# Mutations in a nanobody modelled against ribosomal protein bL17

The target was large ribosomal subunit protein bL17 from Syntrophomonas wolfei subsp. wolfei.

Target sequence: MSYRRLGLRSDHRRSVLRNSVTSLLKEEKISTTETRAKEIKRLTEKMITLGKRGDLHARRQAAAYIMSDEVVQKLFSDIAARYEERNGGYTRLVKTGYRKGDGAPMVMIELVE

Starting nanobody, numbered sequentially along the chain: EVQLVESGGGLVQAGGSLRLFCAASGFIYDLIYWAWLRQAPGKRREWVALINSNGYTRYAKSVKDRFTISRDNAKNTVSLQMNSLKPEDTAIYFCAKRDYDGDYARRSWGQGTQVTVSS

Modelled complex:
């Protein structure tokens, strides 16, 4: 059965994803639910691909999503350099247990070495 | 337009040191970063160290605390001081540079210099 979504829930989910991607690029490691982890991984790896392109168009695209200019700078001048010769697979997921309140499966996402 | 030439490679005993140099010919526009990468026999090329336009440095875990990257903007050079060398550090070492040429990010590579660490 399909439910119509109100814009409020969509805006909240978008904000959580943007914050999580920004935090992952900043801290290089975050904890999240398993259900969010796939999307955060996909989005973060897209951002790293933009950093590897490196041109101003790619930077504007990244800046439109990432919520911190400092993190955009880090992406383009630090993180991207590390993955110069790697094509994909920039993040990995590690299962870490279950959240107390609702038992949601939790994972750690981290940038790979 | 920009050529990078590495030097300073050679044969060294385990525990020894070497200093690699990379010189750029031509004008560096708006620097993004310098990097060193290496390719060991039978392996893919891997990142080793970077230094960006703000002077921030970062190192691969395998070389942290043994290698030091530094640059000289006036001479358009970057160097890699390699201490406490191990046989696992044997590789061809490449320098790389990213800078802006207008709106385009330019990528430059050297041809590499061989480092061989004997046990």
């Amino acid at each position: 059965m399909s439910y119509r979504r109100l814009g409020l829930r969509s805006d909240h989910r978008r904000s959580v994803l943007r914050n999580s991607v920004t935090s992952l690029l900043k801290e290089e490691k975050i904890s999240t639910t398993e259900t969010r982890a796939k999307e955060i991984k996909r989005l973060t790896e897209k951002m790293i691909t933009l950093g590897k392109r490196g041109d101003l168009h790619a930077r504007r695209q990244a800046a439109a999503y990432i919520m911190s200019d400092e993190v955009v700078q880090k992406l383009f001048s630090d993180i991207a350099a590390r993955y110069e010769e790697r094509n994909g697979g920039y993040t990995r997921l590690v299962k870490t247990g279950y959240r107390k309140g609702d038992g949601a499966p939790m994972v750690m996402i981290e940038l790979v070495e | 337009e920009v050529q990078l030439v590495e030097s300073g490679g050679g044969l060294v005993q385990a525990g020894g040191s070497l200093r690699l140099f990379c010189a750029a010919s031509g004008f560096i526009y708006d620097l993004i970063y310098w990097a060193w990468l290496r390719q060991a026999p039978g392996k893919r090329r891997e990142w080793v160290a970077l230094i960006n336009s703000n002077g921030y440095t970062r190192y691969a875990k395998s070389v942290k605390d043994r290698f030091t990257i530094s640059r000289d903007n006036a001479k358009n050079t970057v160097s890699l001081q390699m201490n406490s060398l191990k046989p696992e550090d044997t590789a061809i070492y490449f320098c790389a540079k990213r800078d802006y040429d207008g709106d385009y990010a330019r990528r430059s590579w050297g041809q590499g210099t061989q480092v061989t660490v004997s046990s």

All structures and binding outcomes were predicted in silico by a model, and none was measured.

## Leucine 50 to tyrosine

Leu50, in the nanobody's CDR2, packed against Asp78 and Ala81 on a target helix. With tyrosine in its place, predicted affinity was far lower, and the starting design remained the template. The mutant could not be placed reliably on the target. The aromatic ring may have been too bulky for the space beside the helix.

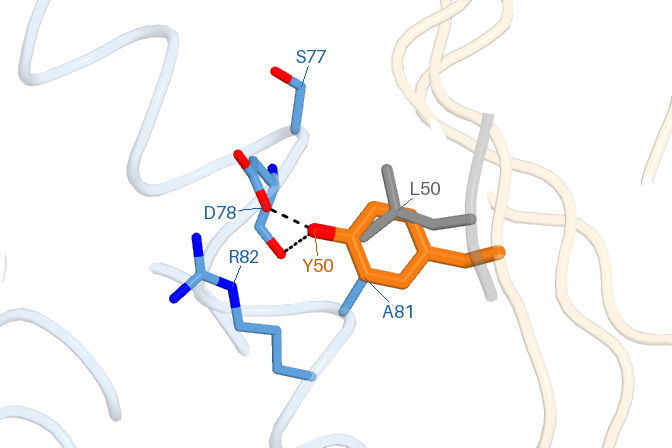
Leucine 50 to tyrosine, with the old side chain in gray, the new one in orange, and target Ser77, Asp78, Ala81 and Arg82 in blue. In every panel, a dashed line is a polar contact in that particular model; a bond that most other predictions lack is treated as absent in the text.

## Arginine 98 to aspartate

Arg98 in CDR3 formed hydrogen bonds to the backbone of target Lys52 and Arg53. The aspartate mutant ranked far below the template and was dropped. No dependable binding mode emerged. Aspartate cannot donate hydrogen bonds to backbone carbonyls, and its charge may also have been repelled by nearby target Glu84.

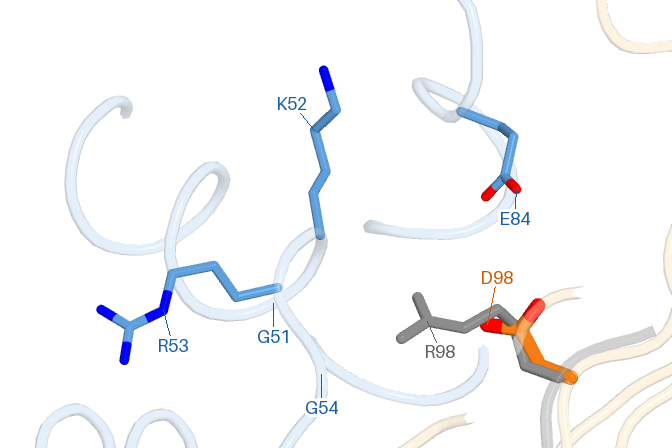
Arginine 98 to aspartate, overlaid on the template pose near target Lys52, Arg53 and Glu84.

## Asparagine 54 to tyrosine

Asn54 in CDR2 only grazed target Gln73. The tyrosine mutant underperformed the template in silico and was not kept. The new ring packed against Gln73, so the contacts did not explain the decline.

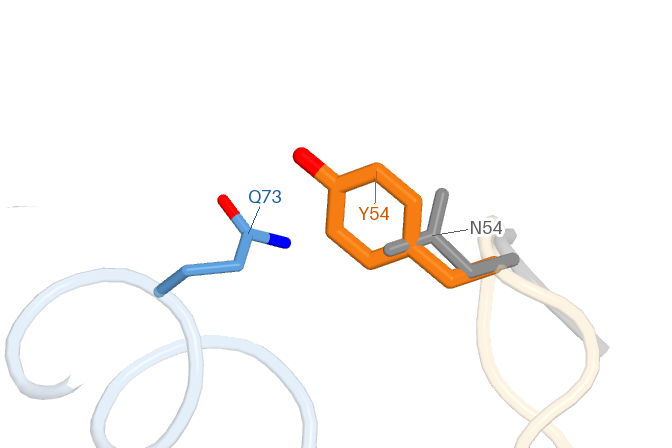
Asparagine 54 to tyrosine beside target Gln73.

## Asparagine 52 to aspartate, arginine 58 to lysine and tyrosine 100 to methionine

In CDR2, Asn52 packed against target Ser77 and hydrogen-bonded to it, while Arg58 formed a salt bridge with target Glu28 and lay against the like-charged target Arg82. In CDR3, Tyr100 hydrogen-bonded to the backbone of target Gly54 and rested on Asp55 and Leu56. Together, the mutations were predicted to be tolerated, ranking about level with the template, which was retained.

Lys58 kept the arginine's contacts and added a salt bridge to target Asp78. However, Asp52 only brushed target Ser77, Met100 only brushed target Gly54 and Leu56, and nanobody Lys61 lost its packing against target Glu113. Gains and losses may have cancelled.

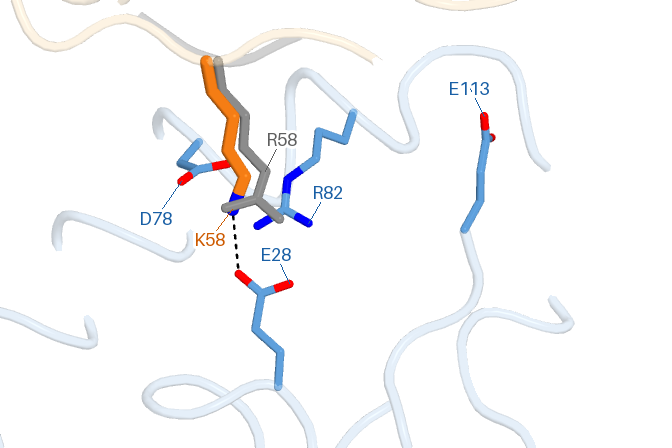
Arginine 58 to lysine among target Glu28, Asp78, Arg82 and Glu113.

## Leucine 50 to asparagine, serine 53 to glycine and arginine 106 to valine

In CDR2, Leu50 lay against target Asp78 and Ala81, and Ser53 made marginal contact with target Gln73. Arg106 in CDR3 had no persistent partner on the target. The triple mutant was expected to be a stronger binder and became the template.

Asn50 hydrogen-bonded to target Asp78 while still packing against Ala81, and neither Gly53 nor Val106 engaged the target consistently. Elsewhere in the nanobody, Tyr56 lost its hydrogen bond to target Asp78, and Tyr100 its packing against target Leu56. A compact amide plausibly suited the target's carboxylate better than leucine had, although no mutant isolated that change.

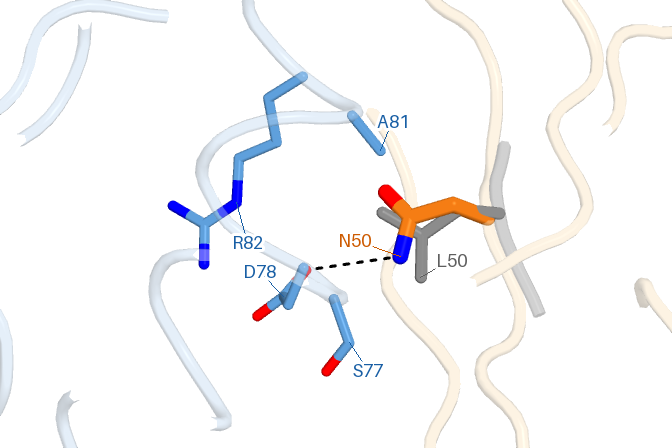
Leucine 50 to asparagine facing target Ser77, Asp78, Ala81 and Arg82.

## Asparagine 52 to aspartate

Nanobody Asn52, which packed against and hydrogen-bonded to target Ser77, was now mutated alone. Predicted affinity was lower, and asparagine was kept. Asp52 preserved those interactions, and nanobody Arg58 gained packing against target Asp78, so lost contacts did not account for the result. A negative charge near Asp78 may have been unfavorable, a cost that the accompanying mutations or the different template could have masked in the earlier combination.

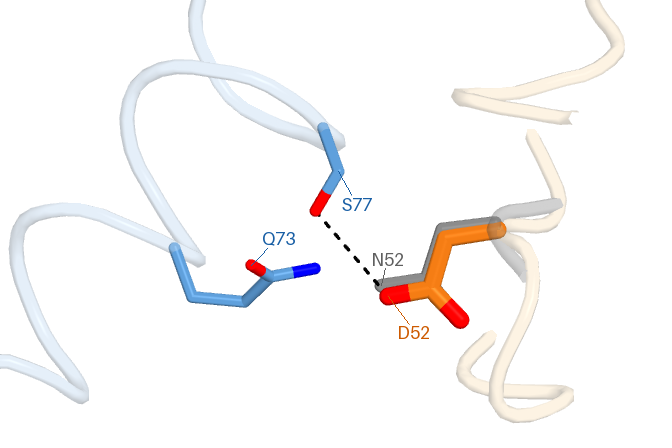
Asparagine 52 to aspartate near target Gln73 and Ser77.

## Tyrosine 33 to alanine, asparagine 50 to proline and tyrosine 100 to asparagine

Tyr33 in CDR1 rested on target Ser77 and Ala81 and hydrogen-bonded to Glu84. Nanobody Asn50 engaged target Asp78 and Ala81, whereas Tyr100 by now only skimmed target Gly54, Arg59 and Phe76. The combination was predicted to be severely damaging and was discarded. The model found no convincing complex. Loss of the ring at position 33, loss of the hydrogen-bond donor at 50 and backbone strain from proline were all plausible causes, but the effects of the three mutations could not be separated.

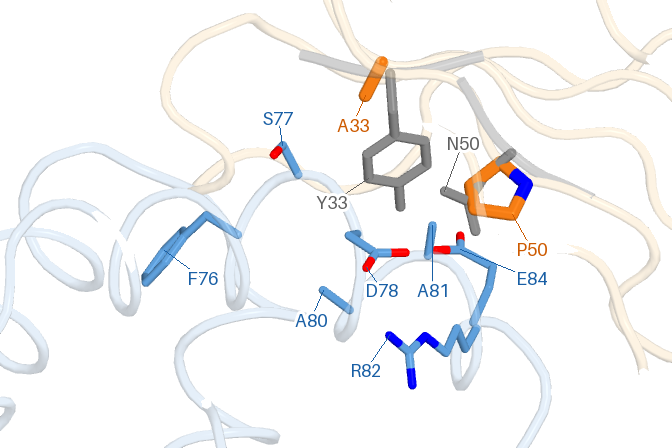
Tyrosine 33 to alanine and asparagine 50 to proline, overlaid on the template pose with target Ser77, Asp78, Ala81 and Glu84.

## Tyrosine 33 to glutamate, arginine 58 to threonine and tyrosine 59 to lysine

Nanobody Tyr33 contacted target Ser77, Ala81 and Glu84. In CDR2, Arg58 paired with target Glu28 and lay against Arg82, while Tyr59 lightly touched target Glu113. This mutant was expected to be a much weaker binder, leaving the template unchanged. Its position on the target was uncertain. Placing glutamate near target Glu84 and removing the salt bridge to Glu28 could each have hurt, though no single mutation could be blamed.

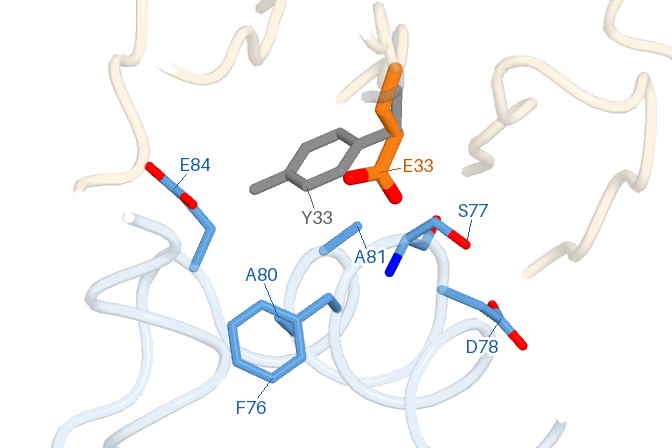
Tyrosine 33 to glutamate, superimposed on the template pose near target Ser77, Asp78, Ala81 and Glu84.

## Isoleucine 32 to asparagine

Ile32 in CDR1 packed against target Ser77. The asparagine mutant ranked far lower and was not carried forward. It gave no trustworthy pose from which to read contacts. With target Phe76 close by, the site probably favored a nonpolar side chain over an amide that would have to shed water to fit there.

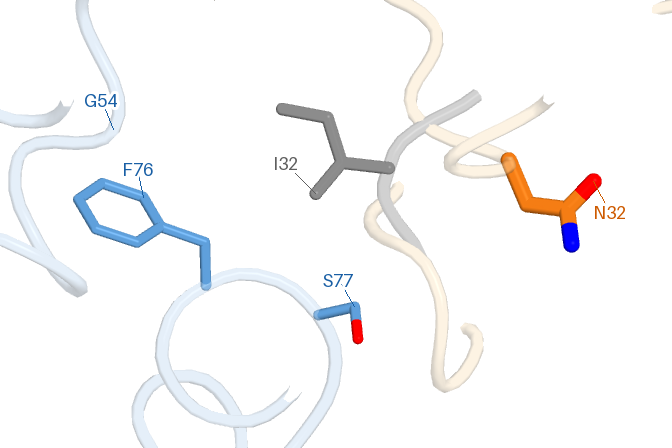
Isoleucine 32 to asparagine beside target Gly54, Phe76 and Ser77.

## Tyrosine 100 to phenylalanine

In the template, Tyr100 of CDR3 made only glancing contact with target Gly54, Arg59 and Phe76. The phenylalanine mutant outperformed the template in silico and replaced it. Phe100 packed against target Asp55, Leu56 and Arg59, although nanobody Asp103 and Arg107 lost their packing against target Leu56 and Glu84, respectively. The tyrosine hydroxyl no longer held a steady hydrogen bond to the target, and removing it probably let the ring settle more closely.

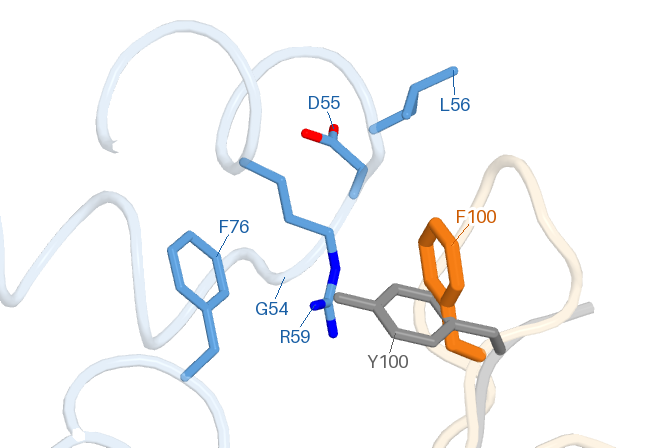
Tyrosine 100 to phenylalanine among target Gly54, Asp55, Leu56, Arg59 and Phe76.

## Tyrosine 33 to tryptophan

Nanobody Tyr33 lay across target Ser77 and Ala81 and hydrogen-bonded to Glu84. Tryptophan was predicted to be advantageous, and this mutant became the template. Trp33 kept the packing against Ser77 and Ala81 and packed against Glu84 in place of the hydrogen bond. The broader ring likely covered enough additional surface to outweigh the lost polar interaction.

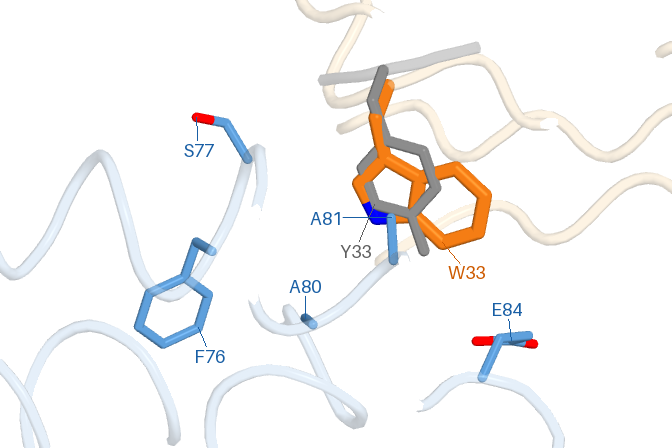
Tyrosine 33 to tryptophan with target Phe76, Ser77, Ala80, Ala81 and Glu84.

## Tryptophan 33 to valine, alanine 105 to threonine and arginine 107 to lysine

Nanobody Trp33 covered target Ser77, Ala81 and Glu84. In CDR3, Ala105 sat against target Gly54, and Arg107 combined a hydrogen bond to the target Lys52 backbone with a salt bridge to Glu84. Predicted affinity was much lower, so the template stood. No reliable complex was obtained. Valine offered less surface than tryptophan, threonine may have crowded Gly54, and lysine may not have bridged the arginine's partners, but their individual contributions were unresolved.

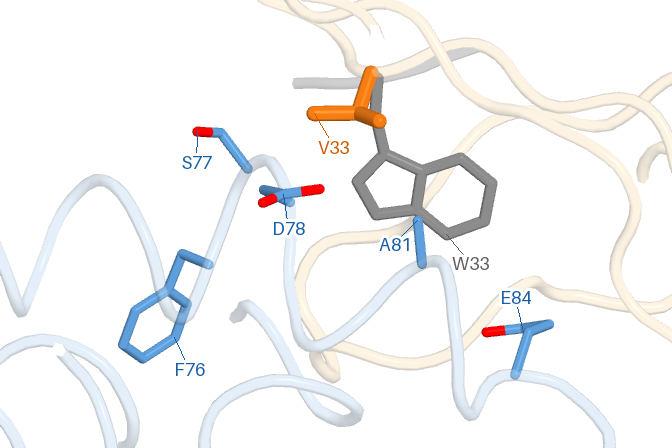
Tryptophan 33 to valine, overlaid on the template pose near target Ser77, Ala81 and Glu84.

## Tyrosine 56 to arginine

Tyr56 in CDR2 leaned on target Asp78. The arginine mutant underperformed by a wide margin in silico and was set aside. Despite its complementary charge, Arg56 made no lasting contact with the target, and the nanobody shifted its pose. The tyrosine ring may have helped to seat CDR2 in a way that a flexible, charged side chain could not.

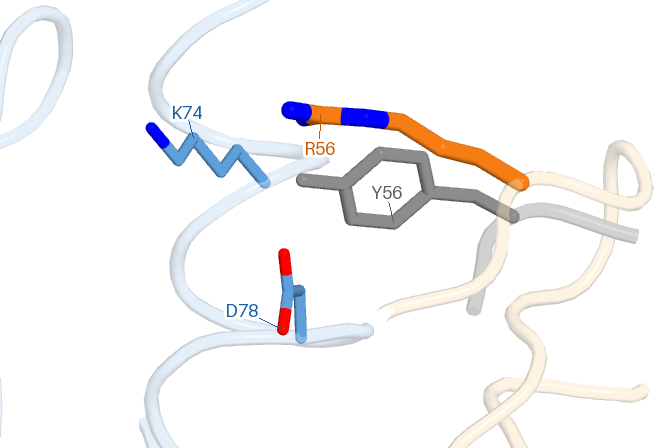
Tyrosine 56 to arginine near target Lys74 and Asp78.

## Tyrosine 104 to glycine

Tyr104 in CDR3 scarcely reached target Asp55. Glycine was predicted to be tolerated, with essentially no change in rank, and the template kept its tyrosine. Gly104 made similarly faint contact with Asp55, while nanobody Lys61 lost its packing against target Glu113. This ring apparently contributed little to the interface.

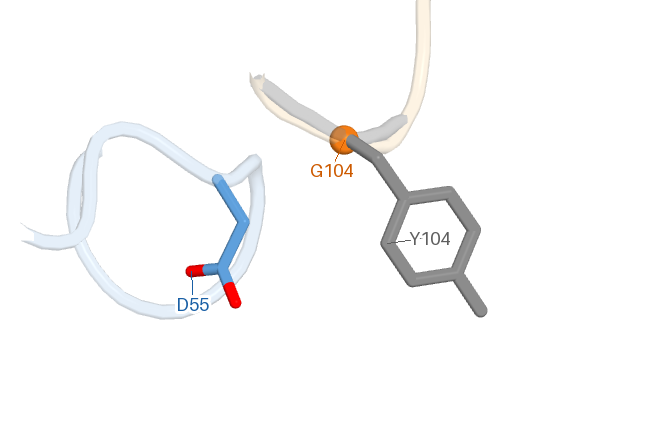
Tyrosine 104 to glycine beside target Asp55.

## Asparagine 50 to aspartate

Nanobody Asn50 hydrogen-bonded to target Asp78 and packed against Ala81. The aspartate mutant was expected to be a far weaker binder and was rejected. The model could not settle on a binding mode. Because the two side chains are nearly the same size, the likely cause was the exchange of a hydrogen-bond donor for a negative charge facing Asp78.

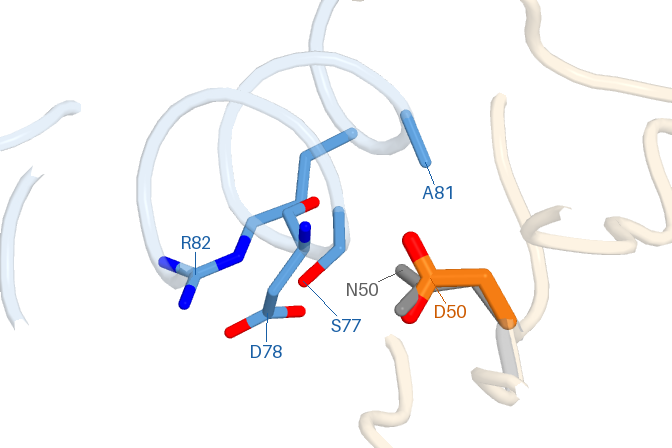
Asparagine 50 to aspartate, superimposed on the template pose with target Ser77, Asp78, Ala81 and Arg82.

## Arginine 107 to glutamine

Arg107 in CDR3 hydrogen-bonded to the backbone of target Lys52 and formed a salt bridge with Glu84. Glutamine was predicted to be strongly damaging, and arginine was retained. Gln107 made only a hydrogen bond to Glu84. Elsewhere in the nanobody, Phe100 lost its packing against target Asp55, Arg58 gained packing against target Asp78, and Arg98 regained a hydrogen bond to the target Lys52 backbone. These gains apparently did not replace the charge and reach of Arg107.

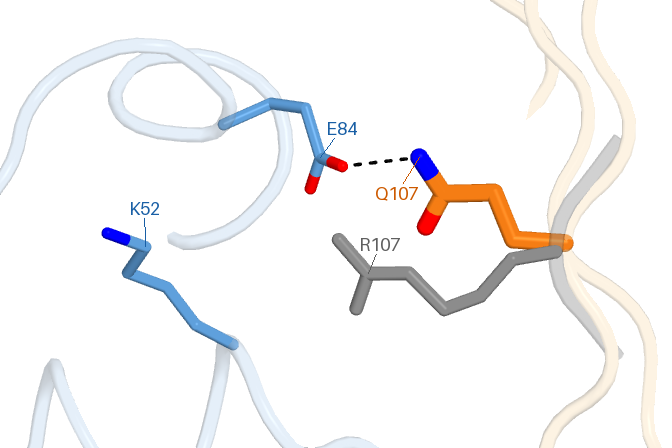
Arginine 107 to glutamine with target Lys52 and Glu84.

## The resulting design

The best design was the template obtained on mutating tyrosine 33 to tryptophan. It also carried leucine 50 to asparagine, serine 53 to glycine, arginine 106 to valine and tyrosine 100 to phenylalanine. Its predicted affinity was far higher than that of the starting nanobody, and its interface was modelled with confidence.

Final sequence: EVQLVESGGGLVQAGGSLRLFCAASGFIYDLIWWAWLRQAPGKRREWVANINGNGYTRYAKSVKDRFTISRDNAKNTVSLQMNSLKPEDTAIYFCAKRDFDGDYAVRSWGQGTQVTVSS

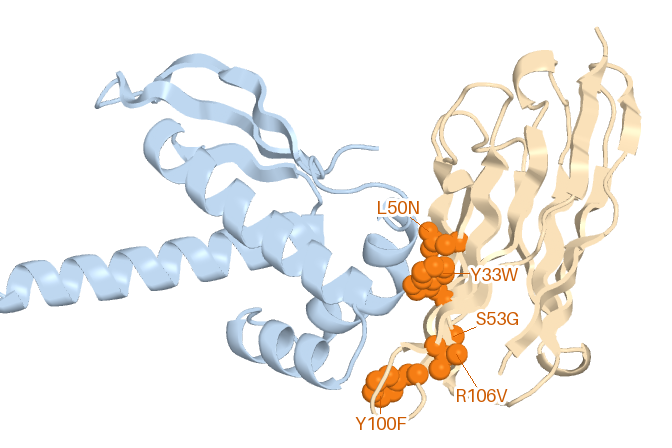
The whole final complex, with the target in pale blue, the nanobody in pale orange and the side chains that differ from the start as orange spheres.

## What the predictions favored

Along the target helix bearing Ser77, Asp78 and Ala81, the predictions favored a nanobody with nonpolar Ile32, a large aromatic residue at 33 and Tyr56. Tryptophan ranked above tyrosine at 33, while nonaromatic replacements were tested only in combinations, all of which ranked far lower. Neutral amides suited positions 50 and 52. Aspartate alone was disfavored at either, as was bulky tyrosine at 50.

Around target Lys52 to Arg59 and the acidic Glu84, the predictions favored phenylalanine at nanobody position 100 and arginines at 98 and 107, both of which formed salt bridges with Glu84 in the final model. Nanobody Asp103 made a backbone hydrogen bond with target Leu56, Ala105 met target Gly54, and Arg58 paired with target Glu28, but none was mutated alone. Framework contacts also went untested: Leu37, Arg45 and Trp109 against target Glu85, Trp47 against target Arg82, and Lys61 against target Glu113.

Position 104 appeared permissive, and an added ring at 54 brought contact but lower predicted affinity. Above all, the predictions argued against placing acidic side chains near target Asp78 or Glu84, removing the positive charge at nanobody position 98 or 107, and exchanging the packing of Ile32 or Tyr56 for a polar amide or a charged side chain, respectively.